Engineer: The target is a GDSL esterase/lipase from flowering plants: MYHNKLLKEAVKQLRMDHPQVKFVYADWYDSSIRLYNSPRSFGFIDSLRACCGGGGPYNFNPSILCADPGFNLCNNPSEFIDWDGIHLTEAAYHQIANGVIYGPYSMPSIFSLIEV

The starting design is a 94-residue minibinder: MRFKSLEEAIEYLDEHGFDPVAVEFEDGNVEILLDKEKLRKLTEEQLFRFLQVMFAFLPSNLDEEEFRKVFEKQKKLGMYSPETVEFIEALLNS

The two are predicted to dock like this:
């Protein structure tokens, strides 16, 4: 909490002191939530199940983590949002980044910083 | 990448040439710091790959040694496409 406030204040000062440095506010959370609200729109078949894990309804078992003896691995990670309960899949991170780069989840748009 | 102070972030930008740097807030939002001149040198694909990797590891707050260990396990299990593996390995070896 206190550290986050200090970082936000430091970034404001950095903006003022270094005009050659451009800052993009990335709404990572709102970009990521799209995937959970409409998983099939992004090619995902499951919004909750981990691709790599130790079994159970969501393939997350705190006693058998990804790569532990007895773990399971899905056949096609690109159809899952969740990789192992800790990280998301590459496909999910791709969609989050796409929303930041091309969509409304950056302020300003990253491409608005590129001059021709 | 995370920094303990504003001075550290500025020093990193000055020392390494500007590679895009993300500052994560506890609420999950991110400020991405870009040097305008360095941004012009990146292809759209390189920027996209960089942001994918940053978003994958930014919440984990890993140092380089920890990142290498996690990445090697993930690579072995097939988490990443070959193109992404190539990009990450090039970044780690630069």
């Amino acid at each position: 909490m206190y550290h986050n406030k200090l970082l936000k204040e430091a970034v404001k000062q950095l903006r003022m002191d270094h005009p050659q440095v451009k800052f993009v506010y990335a709404d990572w959370y709102d970009s990521s939530i799209r995937l959970y609200n409409s998983p099939r729109s992004f090619g995902f078949i499951d919004s909750l199940r981990a691709c790599c894990g130790g079994g159970g309804p969501y393939n997350f078992n705190p006693s058998i983590l990804c790569a532990d003896p007895g773990f399971n691995l899905c056949n096609n990670p690109s159809e899952f949002i969740d990789w192992d309960g800790i990280h998301l899949t590459e496909a999910a991170y791709h969609q989050i980044a796409n929303g930041v780069i091309y969509g409304p989840y950056s302020m300003p748009s990253i491409f608005s910083l590129i001059e021709v | 990448m995370r920094f303990k102070s504003l001075e550290e972030a500025i020093e990193y930008l000055d020392e390494h040439g500007f590679d895009p740097v993300a500052v994560e807030f506890e609420d999950g939002n991110v400020e991405i710091l870009l040097d305008k001149e360095k941004l012009r040198k990146l292809t759209e694909e390189q920027l996209f790959r960089f942001l994918q990797v940053m978003f994958a590891f930014l919440p984990s707050n890993l140092d380089e040694e920890e990142f290498r260990k996690v990445f090697e396990k993930q690579k072995k299990l097939g988490m990443y496409s070959p193109e992404t593996v190539e990009f990450i390995e090039a970044l780690l070896n630069s």

Where do they meet?

Analyst: Binder strand 2 pairs with the target strand running from Lys22 to Ala26. Binder helix 3 lies against target Tyr93, His94, Ala97 and Ile101, while helix 4 and the following loop reach target Trp83, His87 and Glu90. All the structures and binding effects here come from computation, not measurement.

Engineer: The first candidate is Pro20Met, in binder strand 1, where the proline has no steady target contact. What happens?

Analyst: It is a predicted gain and becomes the best design so far. Methionine makes no steady contact either, but restoring the backbone NH may suit the strand.

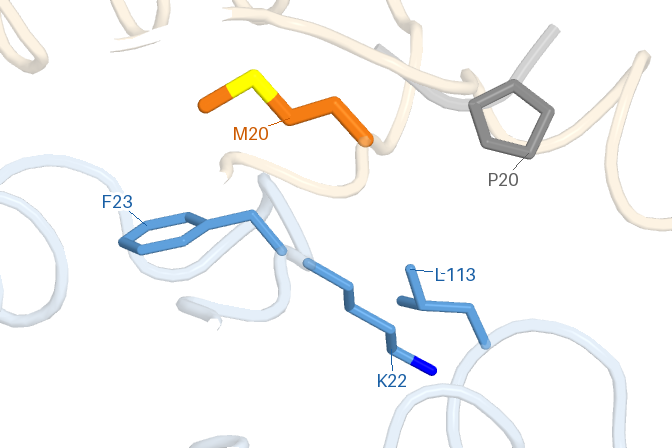
Pro20Met near target Lys22, Phe23 and Leu113, with the old side chain gray, the new one orange and target residues blue. The close-ups each come from a single predicted structure, whose polar contacts are dashed; the description keeps to bonds found in a majority of the models.

Engineer: What about Glu11Arg, at a helix 1 position with no lasting hold on the target?

Analyst: The charge reversal is predicted to diminish binding, so it is dropped. Arginine also finds no partner, and the contacts leave the loss unexplained.

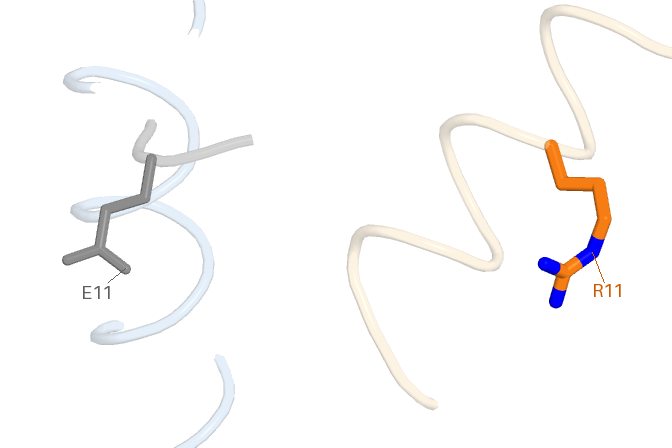
Glu11Arg, with no target residue close enough to draw.

Engineer: And Asp19Glu in a loop, with Val30Thr in strand 2? Neither old residue has a steady contact in the best design so far.

Analyst: That is a predicted loss. Binder Thr30 makes a backbone hydrogen bond with target Ala26, but binder Leu39 leaves target Leu113. Either mutation could be responsible.

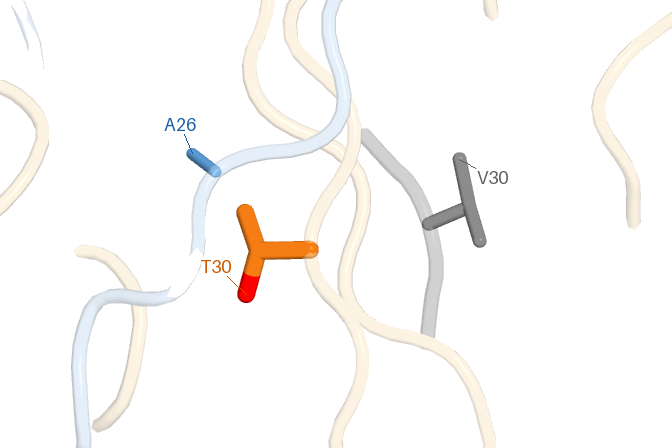
Val30Thr beside target Ala26.

Engineer: Suppose that same loop residue changes alone, as Asp19Pro?

Analyst: It is predicted to boost binding and is kept. Proline makes no steady contact, but binder Lys36 gains a backbone hydrogen bond with target Gln20. A stiffer loop may help position this edge of the binder.

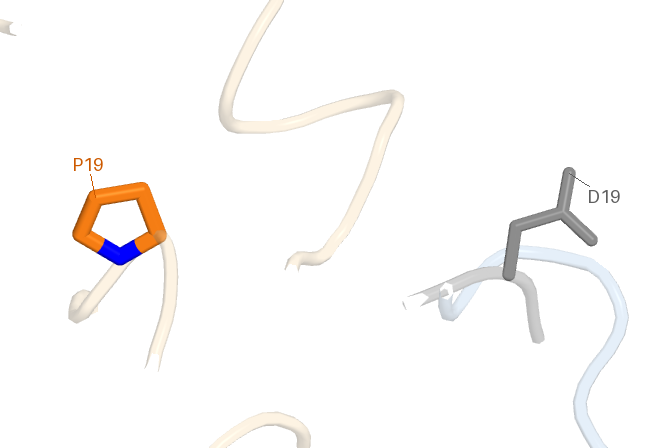
Asp19Pro, with no target residue within drawing range.

Engineer: Next is Gln52Met with Asn61Met. Binder Gln52, in helix 3, hydrogen-bonds to target Glu90 and His94 and rests against Tyr93; loop residue Asn61 has no partner.

Analyst: Predicted binding is about the same, so neither is adopted. Met52 lies against all three target residues, perhaps trading hydrogen bonds for packing, while Met61 stays unengaged.

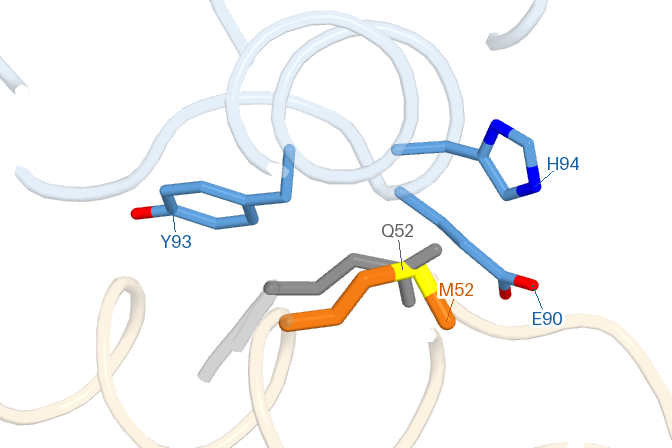
Gln52Met with target Glu90, Tyr93 and His94.

Engineer: How about Leu34Val with Tyr80Phe? Binder Leu34, in strand 2, touches target Lys22, Val24, Ile110 and Leu113, and loop residue Tyr80 touches target Glu90.

Analyst: The pair brings a predicted gain and is carried forward. Val34 retains the backbone bond to target Lys22 and packs only against Leu113; Phe80 still meets target Glu90. Valine's preference for strands may help, though neither mutation is isolated.

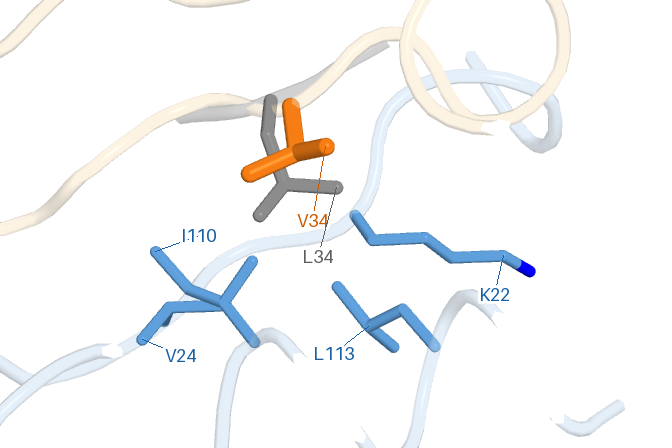
Leu34Val among target Lys22, Val24, Ile110 and Leu113.

Engineer: What of Glu7Lys with Thr84Arg? Binder Glu7, in helix 1, grazes target Leu14, and Thr84, in helix 5, hydrogen-bonds to target Glu90.

Analyst: A large predicted loss rules them out. Lys7 still just brushes the target, and Arg84 rests against target Glu90 without a hydrogen bond or salt bridge. Losing threonine's short polar link may matter more than adding an opposite charge.

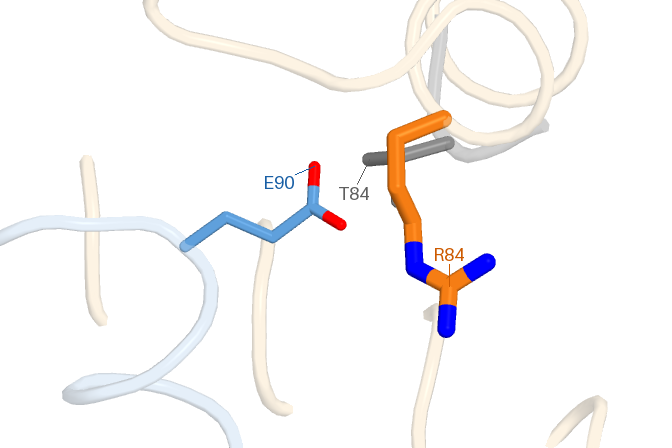
Thr84Arg next to target Glu90.

Engineer: Then Val34Glu with Met79Val? Binder Val34 pairs with the target strand and touches Leu113, while loop residue Met79 lies on target Trp83 and His87.

Analyst: These are predicted to diminish binding sharply and are discarded. No reliable bound arrangement emerges. A charge beside a hydrophobic patch and a shortened loop side chain are both plausible causes.

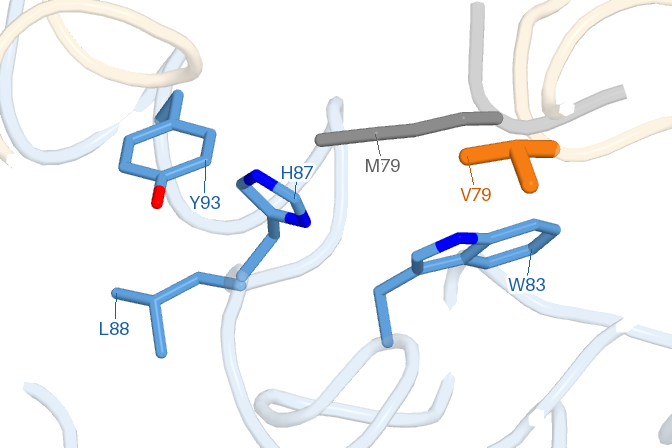
Met79Val laid onto the earlier design's pose, near target Trp83, His87, Leu88 and Tyr93.

Engineer: What does Gln52Glu do, given the glutamine's hydrogen bonds to target Glu90 and His94?

Analyst: It leaves predicted binding essentially unchanged and is not kept. Glutamate preserves the bond to target His94 and the packing on Tyr93, which may make its like charge near Glu90 tolerable.

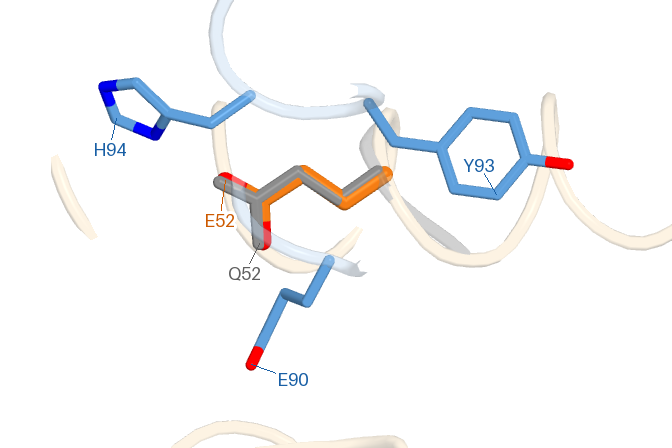
Gln52Glu beside target Glu90, Tyr93 and His94.

Engineer: Consider Leu47Met with Phe80Ser. Binder Leu47, in helix 3, contacts target Ile101 and Ile110, and Phe80 leans on target Glu90.

Analyst: The prediction is a draw, so the best design so far stands. Met47 reaches target Ile101 and Ile114, while Ser80 hardly meets the target. The ring at binder position 80 may be dispensable, unless the two effects cancel.

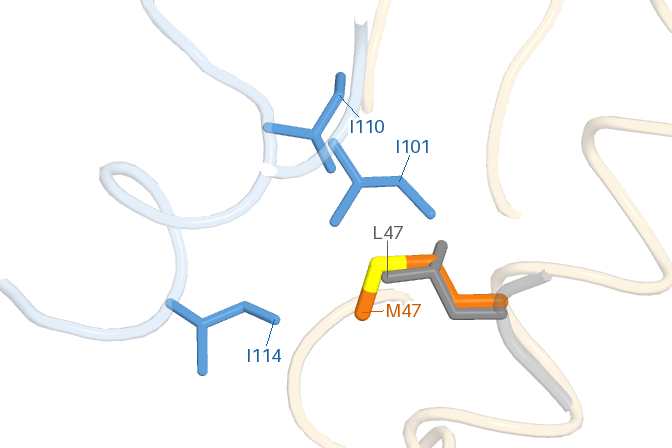
Leu47Met with target Ile101, Ile110 and Ile114.

Engineer: And Ala56Glu with Leu77Val? Binder Ala56, in helix 3, sits against target Tyr93; Leu77, in helix 4, touches target Ala67 and Phe71.

Analyst: This candidate suffers a large predicted loss. Glu56 still meets target Tyr93, but Val77 no longer reaches Phe71, and binder Phe55 loses target Ile96 and Ala97. A larger, charged residue may unseat helix 3, although the shorter valine could contribute.

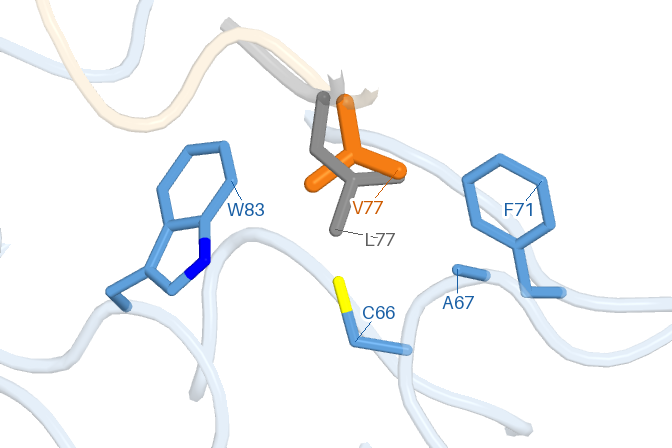
Leu77Val near target Cys66, Ala67, Phe71 and Trp83.

Engineer: What about Val34Tyr with Ser81Tyr? Binder Val34 packs against target Leu113, and loop residue Ser81 hydrogen-bonds to target Glu90 through both backbone and side chain.

Analyst: Together they are predicted to diminish binding, and both are dropped. Tyr34 adds packing along target Lys22 to Val24, but Tyr81 gives up the side-chain bond to target Glu90. That bond may be worth more than the added bulk.

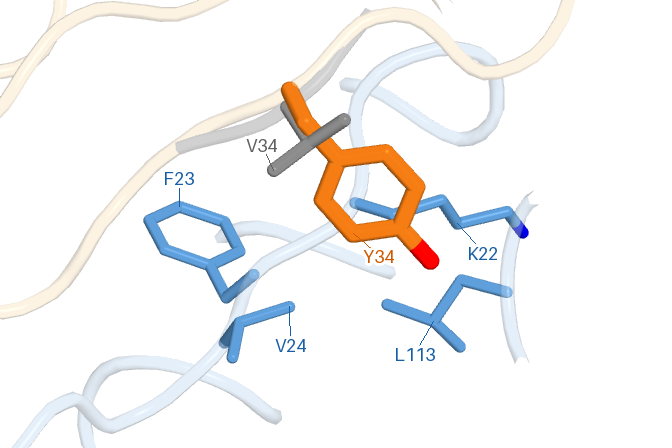
Val34Tyr against target Lys22, Phe23, Val24 and Leu113.

Engineer: And Met79Phe alone, where the methionine covers target Trp83 and His87?

Analyst: The result is a predicted loss, so methionine stays. The ring touches target Trp83, Leu88, Thr89 and Tyr93 but leaves His87. Binder Gln74 also loses its bond to target Asp84, suggesting that the rigid ring disturbs the surrounding fit.

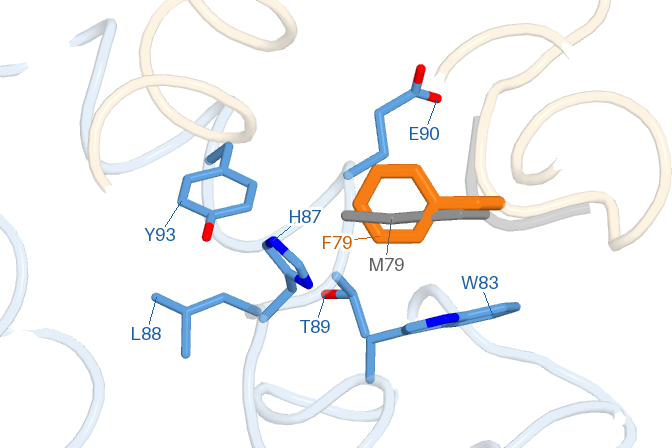
Met79Phe among target Trp83, His87, Leu88, Thr89 and Tyr93.

Engineer: Next is Leu51Asp with Gln74Met. Binder Leu51, in helix 3, nestles against target Ala97, Ile101 and Ile110; Gln74, in helix 4, hydrogen-bonds to target Trp83 and Asp84.

Analyst: The predicted loss is large, and the candidate is set aside. It has no dependable docked position. Burying aspartate among hydrophobic residues is probably costly, and methionine cannot replace glutamine's polar bonds.

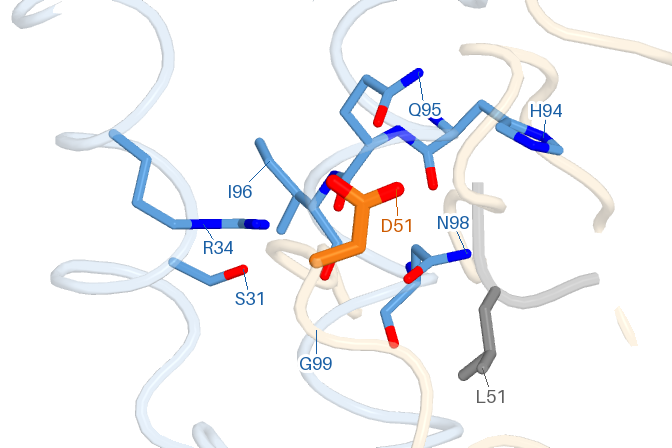
Leu51Asp laid onto the earlier design's pose, near target His94, Gln95, Ile96 and Asn98.

Engineer: How do Pro59Ser and Leu62Glu fare? Binder Pro59, in helix 3, touches target Trp28, while loop residue Leu62 has no steady contact.

Analyst: They are predicted to boost binding, giving a new best design so far. Neither new residue holds the target steadily. Relaxing the helix or making the loop more polar might help, but the contacts do not settle it.

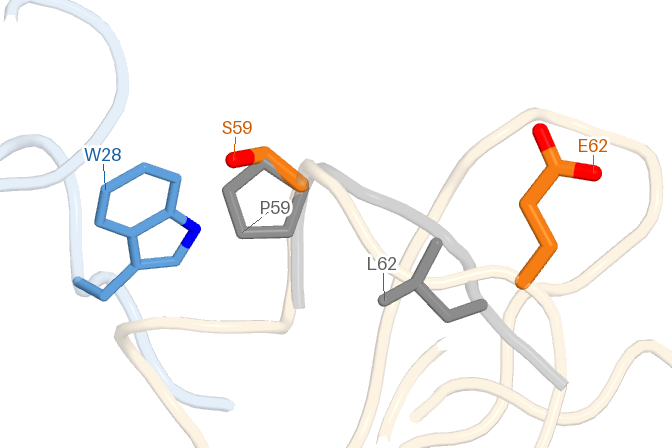
Pro59Ser and Leu62Glu, with target Trp28.

Engineer: What about Asp14Glu with Leu33Phe? Binder Asp14, in helix 1, skims target His18 and Gln20, and Leu33, in strand 2, contacts target Val21 and Phe23.

Analyst: A predicted loss follows, so neither stays. Glu14 hydrogen-bonds to target His18, but Phe33 loses target Val21, and binder Lys36 loses its backbone bond to target Gln20. The changes may crowd this end of the strand pairing.

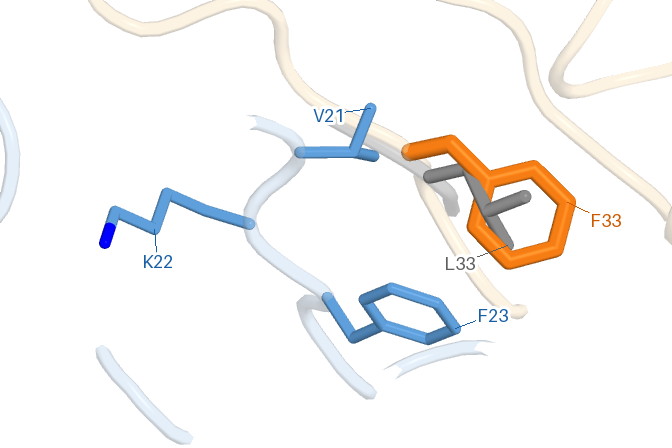
Leu33Phe beside target Val21, Lys22 and Phe23.

Engineer: And Ile10Phe with Leu77Tyr? Binder Ile10, in helix 1, touches target Leu14 and His18, and Leu77 touches target Ala67 and Phe71.

Analyst: Predicted binding holds about level, and they are not adopted. Phe10 adds target Val21 and Phe23, while Tyr77 adds target Leu73 and Trp83. Both sites seem to have room for rings, without a clear net benefit.

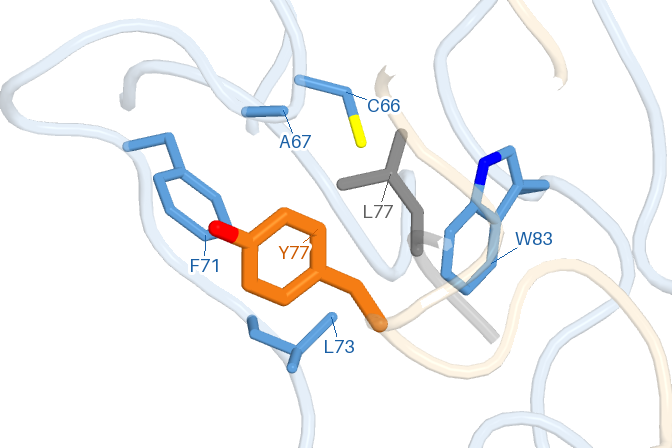
Leu77Tyr with target Cys66, Ala67, Phe71, Leu73 and Trp83.

Engineer: What does Gln52Glu do in the best design so far, where the glutamine still bonds to target Glu90 and His94?

Analyst: Here it is predicted to diminish binding and is rejected. Glutamate again keeps target His94 and sits close to Glu90. Repulsion may contribute, but the earlier neutral result suggests that its cost depends on the rest of the binder.

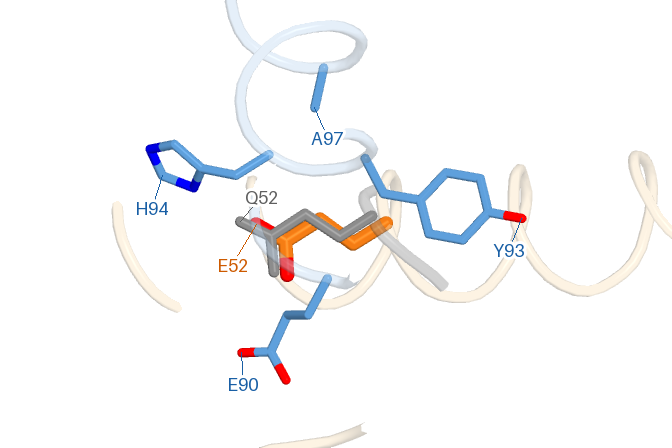
Gln52Glu near target Glu90, Tyr93, His94 and Ala97.

Engineer: And Gln52Glu combined with Glu31Phe and Met54Leu? Binder Gln52 has those same bonds. Glu31, in strand 2, only brushes target Arg15 and Phe23 to Tyr25, and Met54, in helix 3, has no steady contact.

Analyst: The trio gives a predicted gain and is kept. Phe31 packs against target Tyr25, Leu54 stays unengaged, and Glu52 remains near target Glu90. Since Gln52Glu alone is a predicted loss in this background, the benefit probably comes from one or both of the others, perhaps through the new aromatic contact.

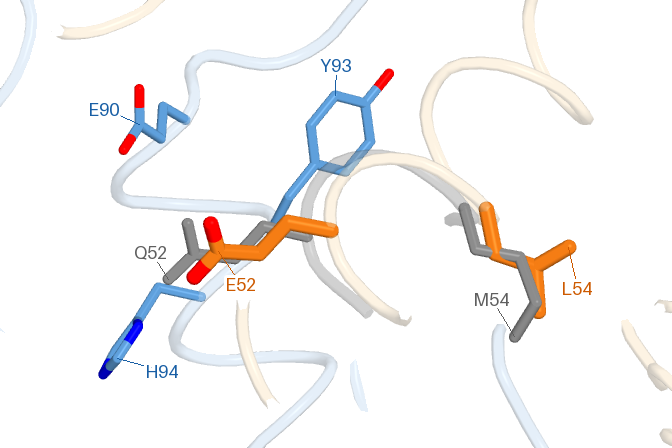
Gln52Glu and Met54Leu, with target Glu90, Tyr93 and His94.

Engineer: Which design is best overall?

Analyst: That last candidate, a large predicted gain over the start. It carries Asp19Pro, Pro20Met, Glu31Phe, Leu34Val, Gln52Glu, Met54Leu, Pro59Ser, Leu62Glu and Tyr80Phe: MRFKSLEEAIEYLDEHGFPMVAVEFEDGNVFILVDKEKLRKLTEEQLFRFLEVLFAFLSSNEDEEEFRKVFEKQKKLGMFSPETVEFIEALLNS

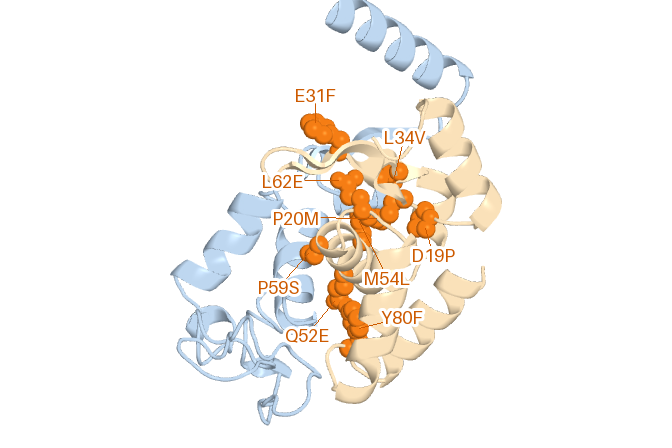
The whole final complex, with the target pale blue, the binder pale orange and side chains that differ from the start as orange spheres.

Engineer: So what does this target want from a binder?

Analyst: The predictions favor backbone pairing from binder positions 30, 32 and 34 to target Ala26, Val24 and Lys22, with an aromatic residue at 31 and compact hydrophobic ones at 33 and 34. They favor hydrophobic side chains at binder 47, 48, 51 and 55 over the patch around target Ala97 and Ile101, and a small one at 56.

Around target Trp83 and His87, they favor binder Gln74 and the flexible Met79, with Ser81 and Thr84 supplying short hydrogen bonds to target Glu90. Binder position 52 accepts several side chains that lie against target Tyr93 and His94. Positions without steady contacts, such as binder 19 and 20, matter too.

The predictions disfavor a ring at binder 79 and, judging from paired mutations, negative charge at 34, 51 or 56 and bulky replacements at 81 or 84. More contacts alone do not ensure a predicted gain.